Engineer: A phenylalanine on the target, a DUF3077 domain-containing protein from Xanthomonas, sits against both helices of the starting minibinder.

Target: MQINADSIRENVFFRRLSEAQSAEGSNGIHWSDLPISFGTALQCAHLDHCICGLHGLLELLHANQGACEGGQLGLGDDLTDRLFYASRALTASAKDKLTEMQQRIASASQ

Starting binder: MKKEEIQKKIENLKADLKLVKEFKKKFEELLSEGKELYKKSKDKGSFNVKLLEIIIDELEENIIAADKIIKNLEKKIKELEKQ

Structure prediction before any mutation:
């Protein structure tokens, strides 16, 4: 079975997803280019990845809800469930990394 | 510690502070998105909505954690500026 590209672009879910991806625009500042320690740069990169991932997942879940409310094809129940699990995992991972950053700052000999 | 070393350390801490403030703002935006999704949910008793409640609570905890980091960084910067 083949998915027609035109039918994908007409679906509200995929159109909103395409718009979200294009809004991510130009390359951001590389974490290694900032005047911060390498350890801090890694923690910031992890937090940024969690935040970007959560943003994408929540955008997917919003688009899915909009499509389902409009009677259009959405993601399906299994994938929707897995995206909520992934969102929770990223939120918890971000919390763990924030805790590590706070401990590093508190324990720094200063 | 030499004044040049102290000033460079202050600049690095200020860069960290700016980044954590940006992360806090992004967590606040994610929290708003999560709450909006929750308001649109029709079956508040469903497992997915209960999981969303946990996500919202943990995002609030992340904002609080970011605030603690911000306060610690501000305190450290003030201490160094007195030297």

Analyst: That is target F84. Whether binding rises or falls here is a computed prediction, as are the structures, with no measurement behind either. Mutated residues are the binder's, and the partners they touch are the target's.

Engineer: The first trial is N12M+N48R. N12 grazes P35 and I36; N48 hydrogen-bonds to D81 and rests on F84.

Analyst: The pair is predicted to be helpful and becomes the working design. M12 stays peripheral, while R48 bridges to D77 and D81, hydrogen-bonds to D77's backbone and lies against T80 and F84. A long cation plausibly suits this acidic patch, though neither mutation is isolated.

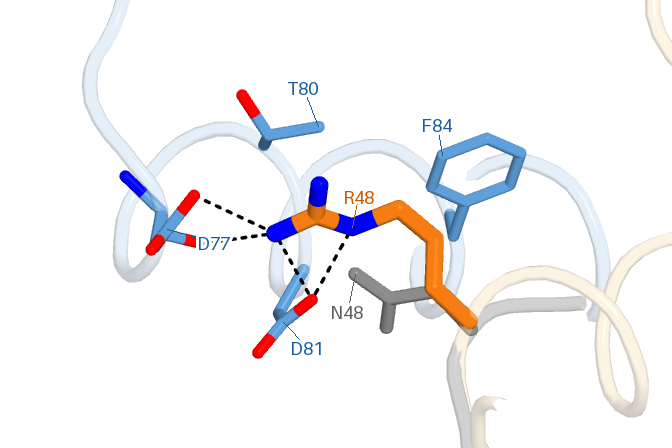
N48R beside target D77, T80, D81 and F84, with the old side chain gray, the new orange and the target blue. These views use one predicted model apiece and draw its polar contacts as dashes; the text goes by what most predictions agree on, which may be fewer bonds.

Engineer: What about D16H+I55E? D16 touches T40, and I55 lies against S87 and R88.

Analyst: The calculation is indifferent, so neither stays. H16 meets I36 and I105, and E55 hydrogen-bonds to S87 and T91. Lost packing on target L98 may offset those gains.

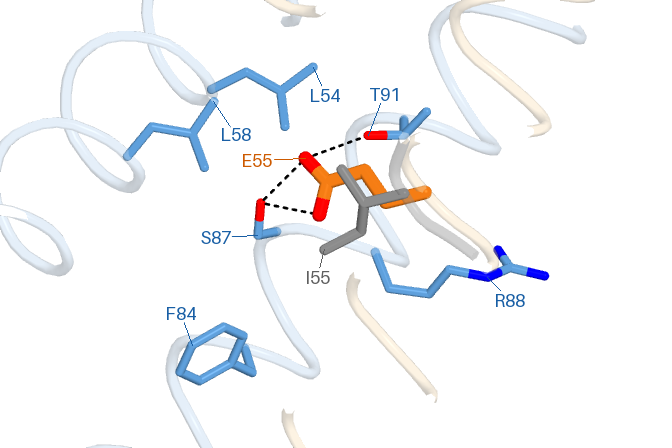
I55E near target S87, R88 and T91.

Engineer: And E33K+I56V? E33 has a backbone hydrogen bond with H62; I56 has no lasting partner.

Analyst: They are predicted to be harmless, but no advance. K33 adds a salt bridge to E59, perhaps too exposed to count, and V56 remains off the interface.

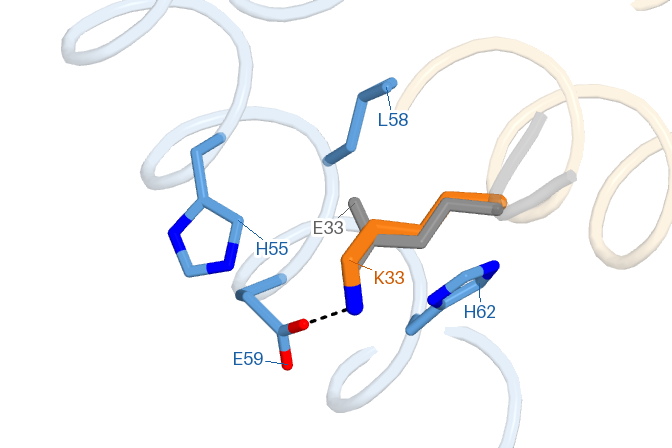
E33K among target H55, L58, E59 and H62.

Engineer: Take K26I+R48N+I69V. K26 touches target I51, R48 holds D77 and D81, and I69 covers L98, M101 and Q102.

Analyst: This is computed to be strongly unfavorable, with no reliable placement of the binder. Losing the arginine may contribute, but the starting design docks with asparagine there, so the other mutations probably matter too.

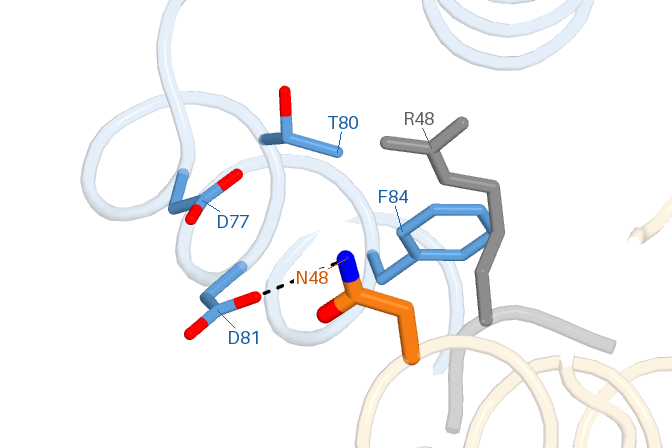
R48N by target D77, D81 and F84.

Engineer: How about L37F+S41Y+L73F? L37 nestles among L61, H62, Q65 and F84, S41 brushes Q65, and L73 touches I105.

Analyst: The calculation disfavors them. Both phenylalanines keep the old partners and Y41 hydrogen-bonds to Q65, but neighboring binder residues lose contact with H62. The rings may crowd the interface.

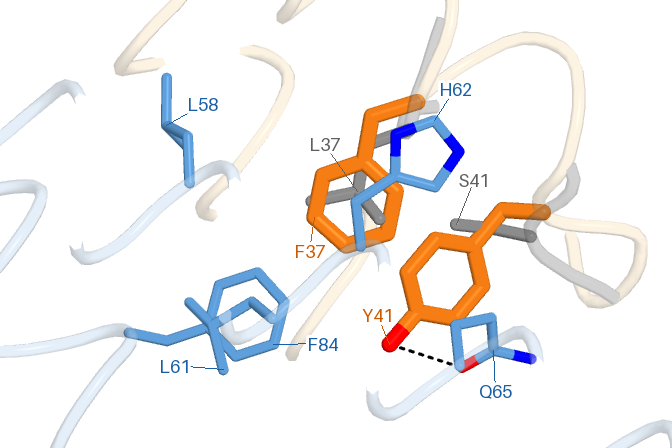
L37F and S41Y near target L61, H62, Q65 and F84.

Engineer: Consider R48H+I54W, replacing the aspartate-bound arginine and an isoleucine lying on R88.

Analyst: The change is predicted to be very harmful. W54 still meets R88. H48 hydrogen-bonds to D81 but forms no salt bridges, presumably being too short for D77 and mostly uncharged.

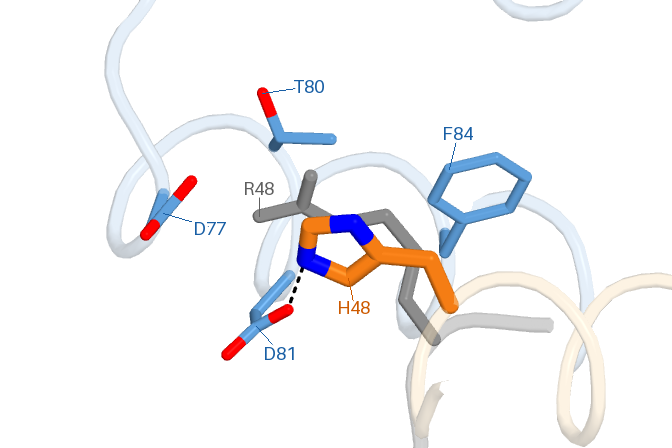
R48H beside target D77, T80, D81 and F84.

Engineer: What of E33L+S41E, where E33 bonds to H62 through the backbone and S41 skims Q65?

Analyst: They are computed to be unfavorable. L33 touches L58 and E59, and E41 hydrogen-bonds to Q65. The H62 bond disappears and binder L37 leaves F84, which may outweigh the additions.

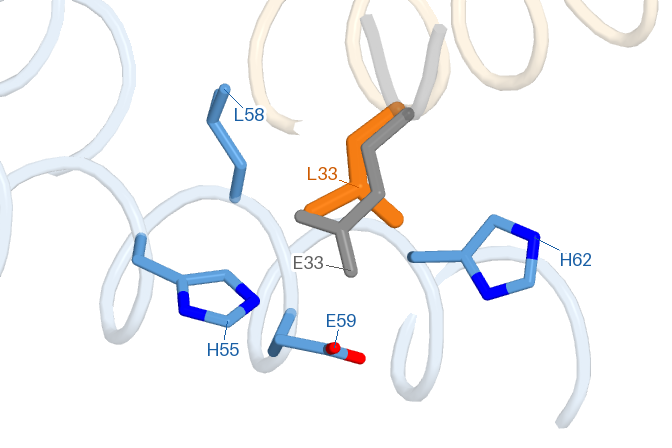
E33L near target L58, E59 and H62.

Engineer: In F27V+L51Y, F27 starts against target I51, A94 and L98, and L51 against F84, Y85 and R88.

Analyst: The calculation strongly disfavors this and finds no convincing complex. Valine could leave a cavity, or tyrosine could overfill its space.

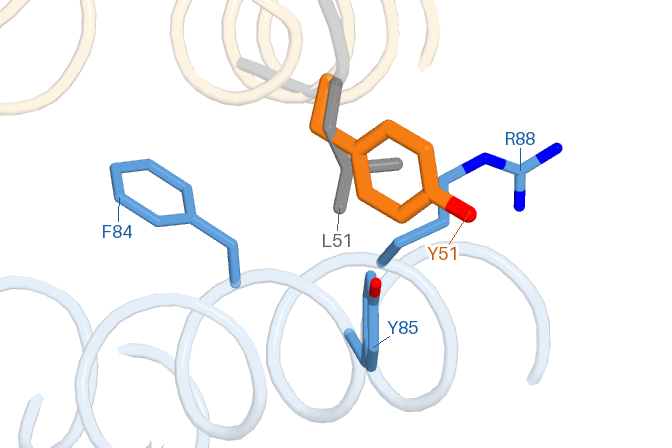
L51Y by target F84, Y85 and R88.

Engineer: And K9R+F27M+E58Q? K9 grazes Q110, F27 occupies that same hydrophobic patch, and E58 pairs with R88.

Analyst: Together they are predicted to be harmful. R9 finds no steady partner, M27 loses A94, and Q58 trades the salt bridge for contact with T91. Either of the latter losses could be responsible.

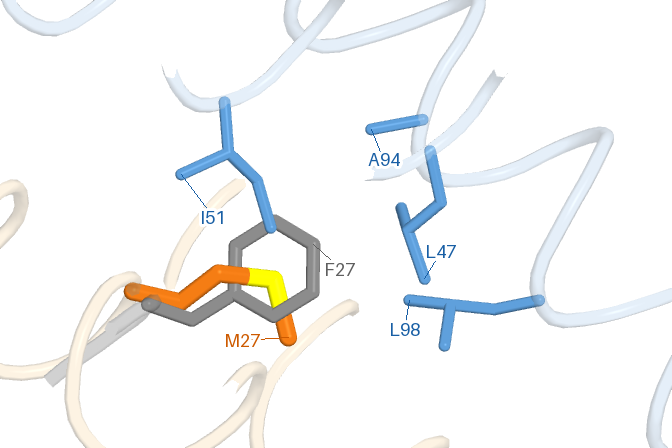
F27M among target L47, I51, A94 and L98.

Engineer: Try E36A+L51I. E36 leans on H62, and L51 on F84, Y85 and R88.

Analyst: These are computed to be neutral and are not kept. A36 hardly reaches H62, and binder I51 retains F84 and R88 without Y85. The lost contacts seem dispensable.

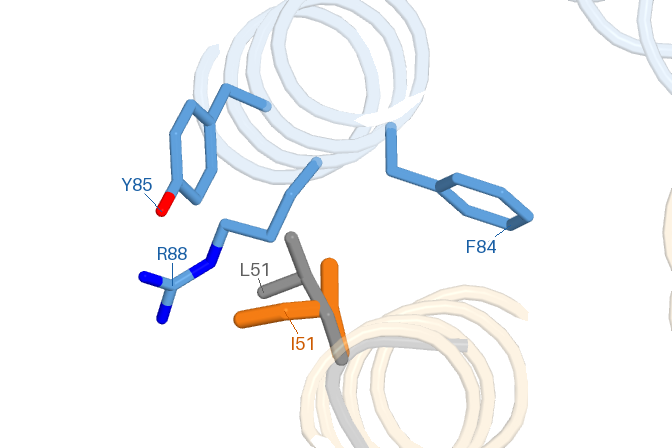
L51I near target F84, Y85 and R88.

Engineer: Now S41L+L51I+N62D. S41 brushes Q65, L51 has those same partners, and N62 hydrogen-bonds to T91's backbone beside K95 and L98.

Analyst: The calculation favors this set, and all of it enters the working design. L41 reaches Q65 and F84, and binder I51 touches F84 and Y85. D62 gives up the hydrogen bond but places a negative charge near K95. Since L51I appeared in a neutral pair, the benefit more likely comes from L41's packing or D62's charge.

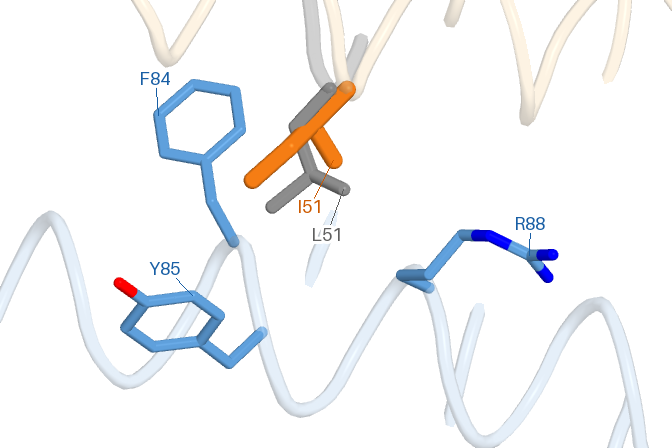
L51I against target F84, Y85 and R88.

Engineer: What about I55V+L73M? I55 now spans S87, R88 and T91, while L73 touches I105.

Analyst: That pair is computed to be unfavorable. M73 keeps I105, but V55 falls short of T91, suggesting that reach matters there.

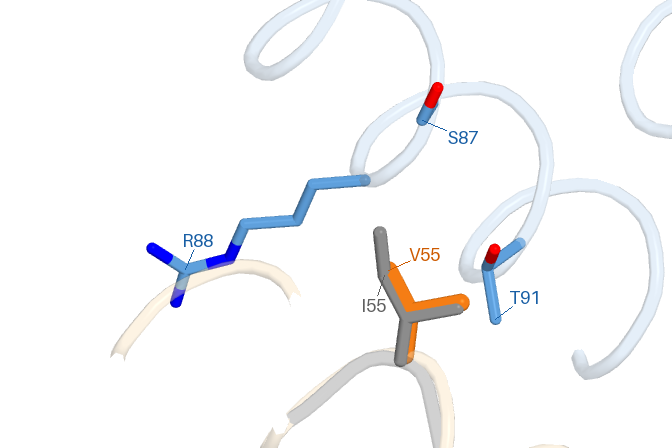
I55V beside target S87, R88 and T91.

Engineer: And K40E+R48F? K40 hydrogen-bonds to H62 and lies along Q65; R48 bridges D77 and D81.

Analyst: They are predicted to be severely harmful, leaving no trustworthy bound arrangement. Both remove positive charge facing acidic parts of the target, a plausible cause.

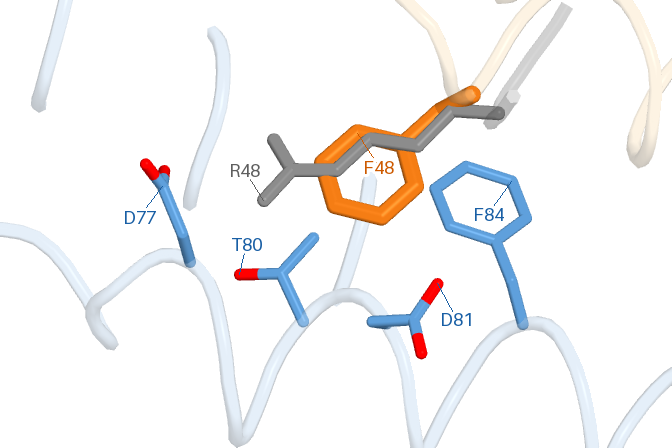
R48F by target D77, D81 and F84.

Engineer: Take R48Q+I55V, again replacing the aspartates' partner and the isoleucine over S87, R88 and T91.

Analyst: The calculation heavily disfavors it. Q48 hydrogen-bonds to D81 and touches F84, but the salt bridges vanish, and V55 again misses T91. I55V+L73M cost less, which points toward the missing arginine.

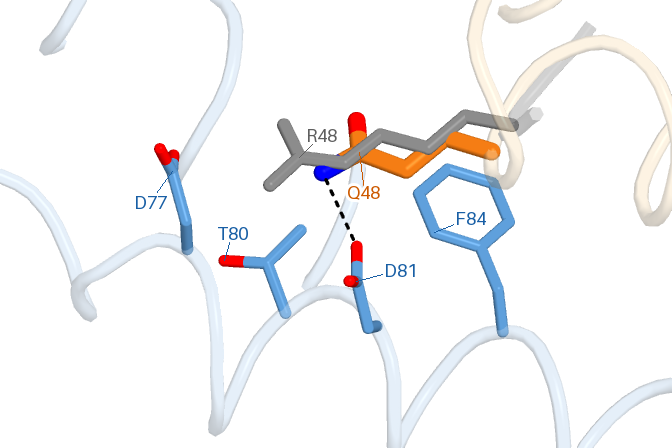
R48Q near target D77, D81 and F84.

Engineer: How does K26W+E61K fare? K26 rests on target I51, and E61 pairs with K95.

Analyst: It is predicted to be harmful. W26 adds contact with D48, but K61 has no stable partner. Replacing an attraction to K95 with a like charge may explain it.

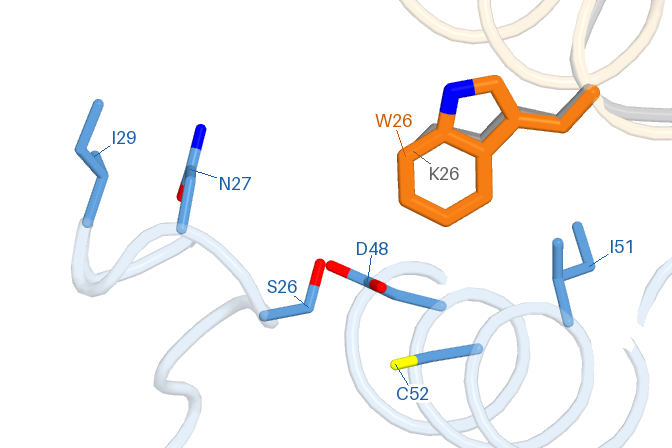
K26W beside target D48, I51 and C52.

Engineer: And D16E+Q83M? D16 now touches I105, while Q83, at the binder's tail, has no regular contact.

Analyst: This is computed to be favorable, and both join the working design. E16 lies against T40 and forms a salt bridge with R104, probably thanks to its extra methylene. M83 stays off the target, though an indirect contribution remains possible.

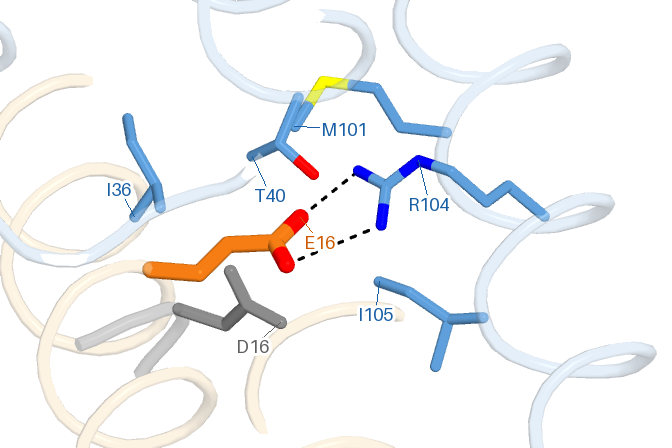
D16E near target T40, R104 and I105.

Engineer: What about K40R+A66S? K40 lies along Q65, and A66 grazes L98.

Analyst: They are predicted to be harmless, without benefit, and are left out. R40 gains a salt bridge to E69 and a backbone hydrogen bond with Q65, while S66 remains marginal. The contacts do not explain why nothing improves.

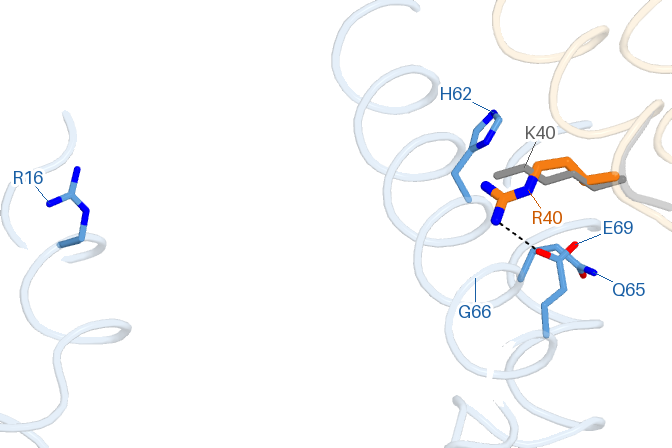
K40R near target H62, Q65 and E69.

Engineer: Which design is best overall?

Analyst: The one carrying N12M+D16E+S41L+N48R+L51I+N62D+Q83M. The calculation strongly favors it over the start and models its interface confidently.

Final binder: MKKEEIQKKIEMLKAELKLVKEFKKKFEELLSEGKELYKKLKDKGSFRVKILEIIIDELEEDIIAADKIIKNLEKKIKELEKM

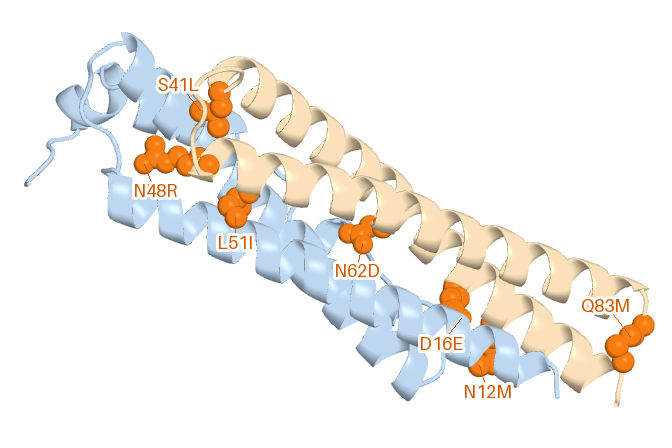
The final complex, target pale blue and binder pale orange, with side chains changed from the start as orange spheres.

Engineer: So what does this target want?

Analyst: The predictions favor a hydrophobic face with well-placed charges, although every mutation comes in a group, so individual credit is inferred. Binder L19, F23, F27 and L30 cover the target from W31 through I51 and L54, with F27 also reaching A94 and L98. Binder L37, I51 and L52 surround target F84. Nearby, the preferred designs have leucine at binder position 41 and isoleucine at 55, while binder I69 and L73 cover target I105.

The clearest preference is arginine at binder position 48, facing target D77 and D81. Acidic residues at binder 16, 61 and 62 appear to suit target R104 and K95. The predictions argue against replacing that arginine, shrinking binder F27 or I55, reversing the charge at binder 40 or 61, or adding bulky rings around target F84. An extra salt bridge or hydrogen bond does not by itself ensure stronger predicted binding.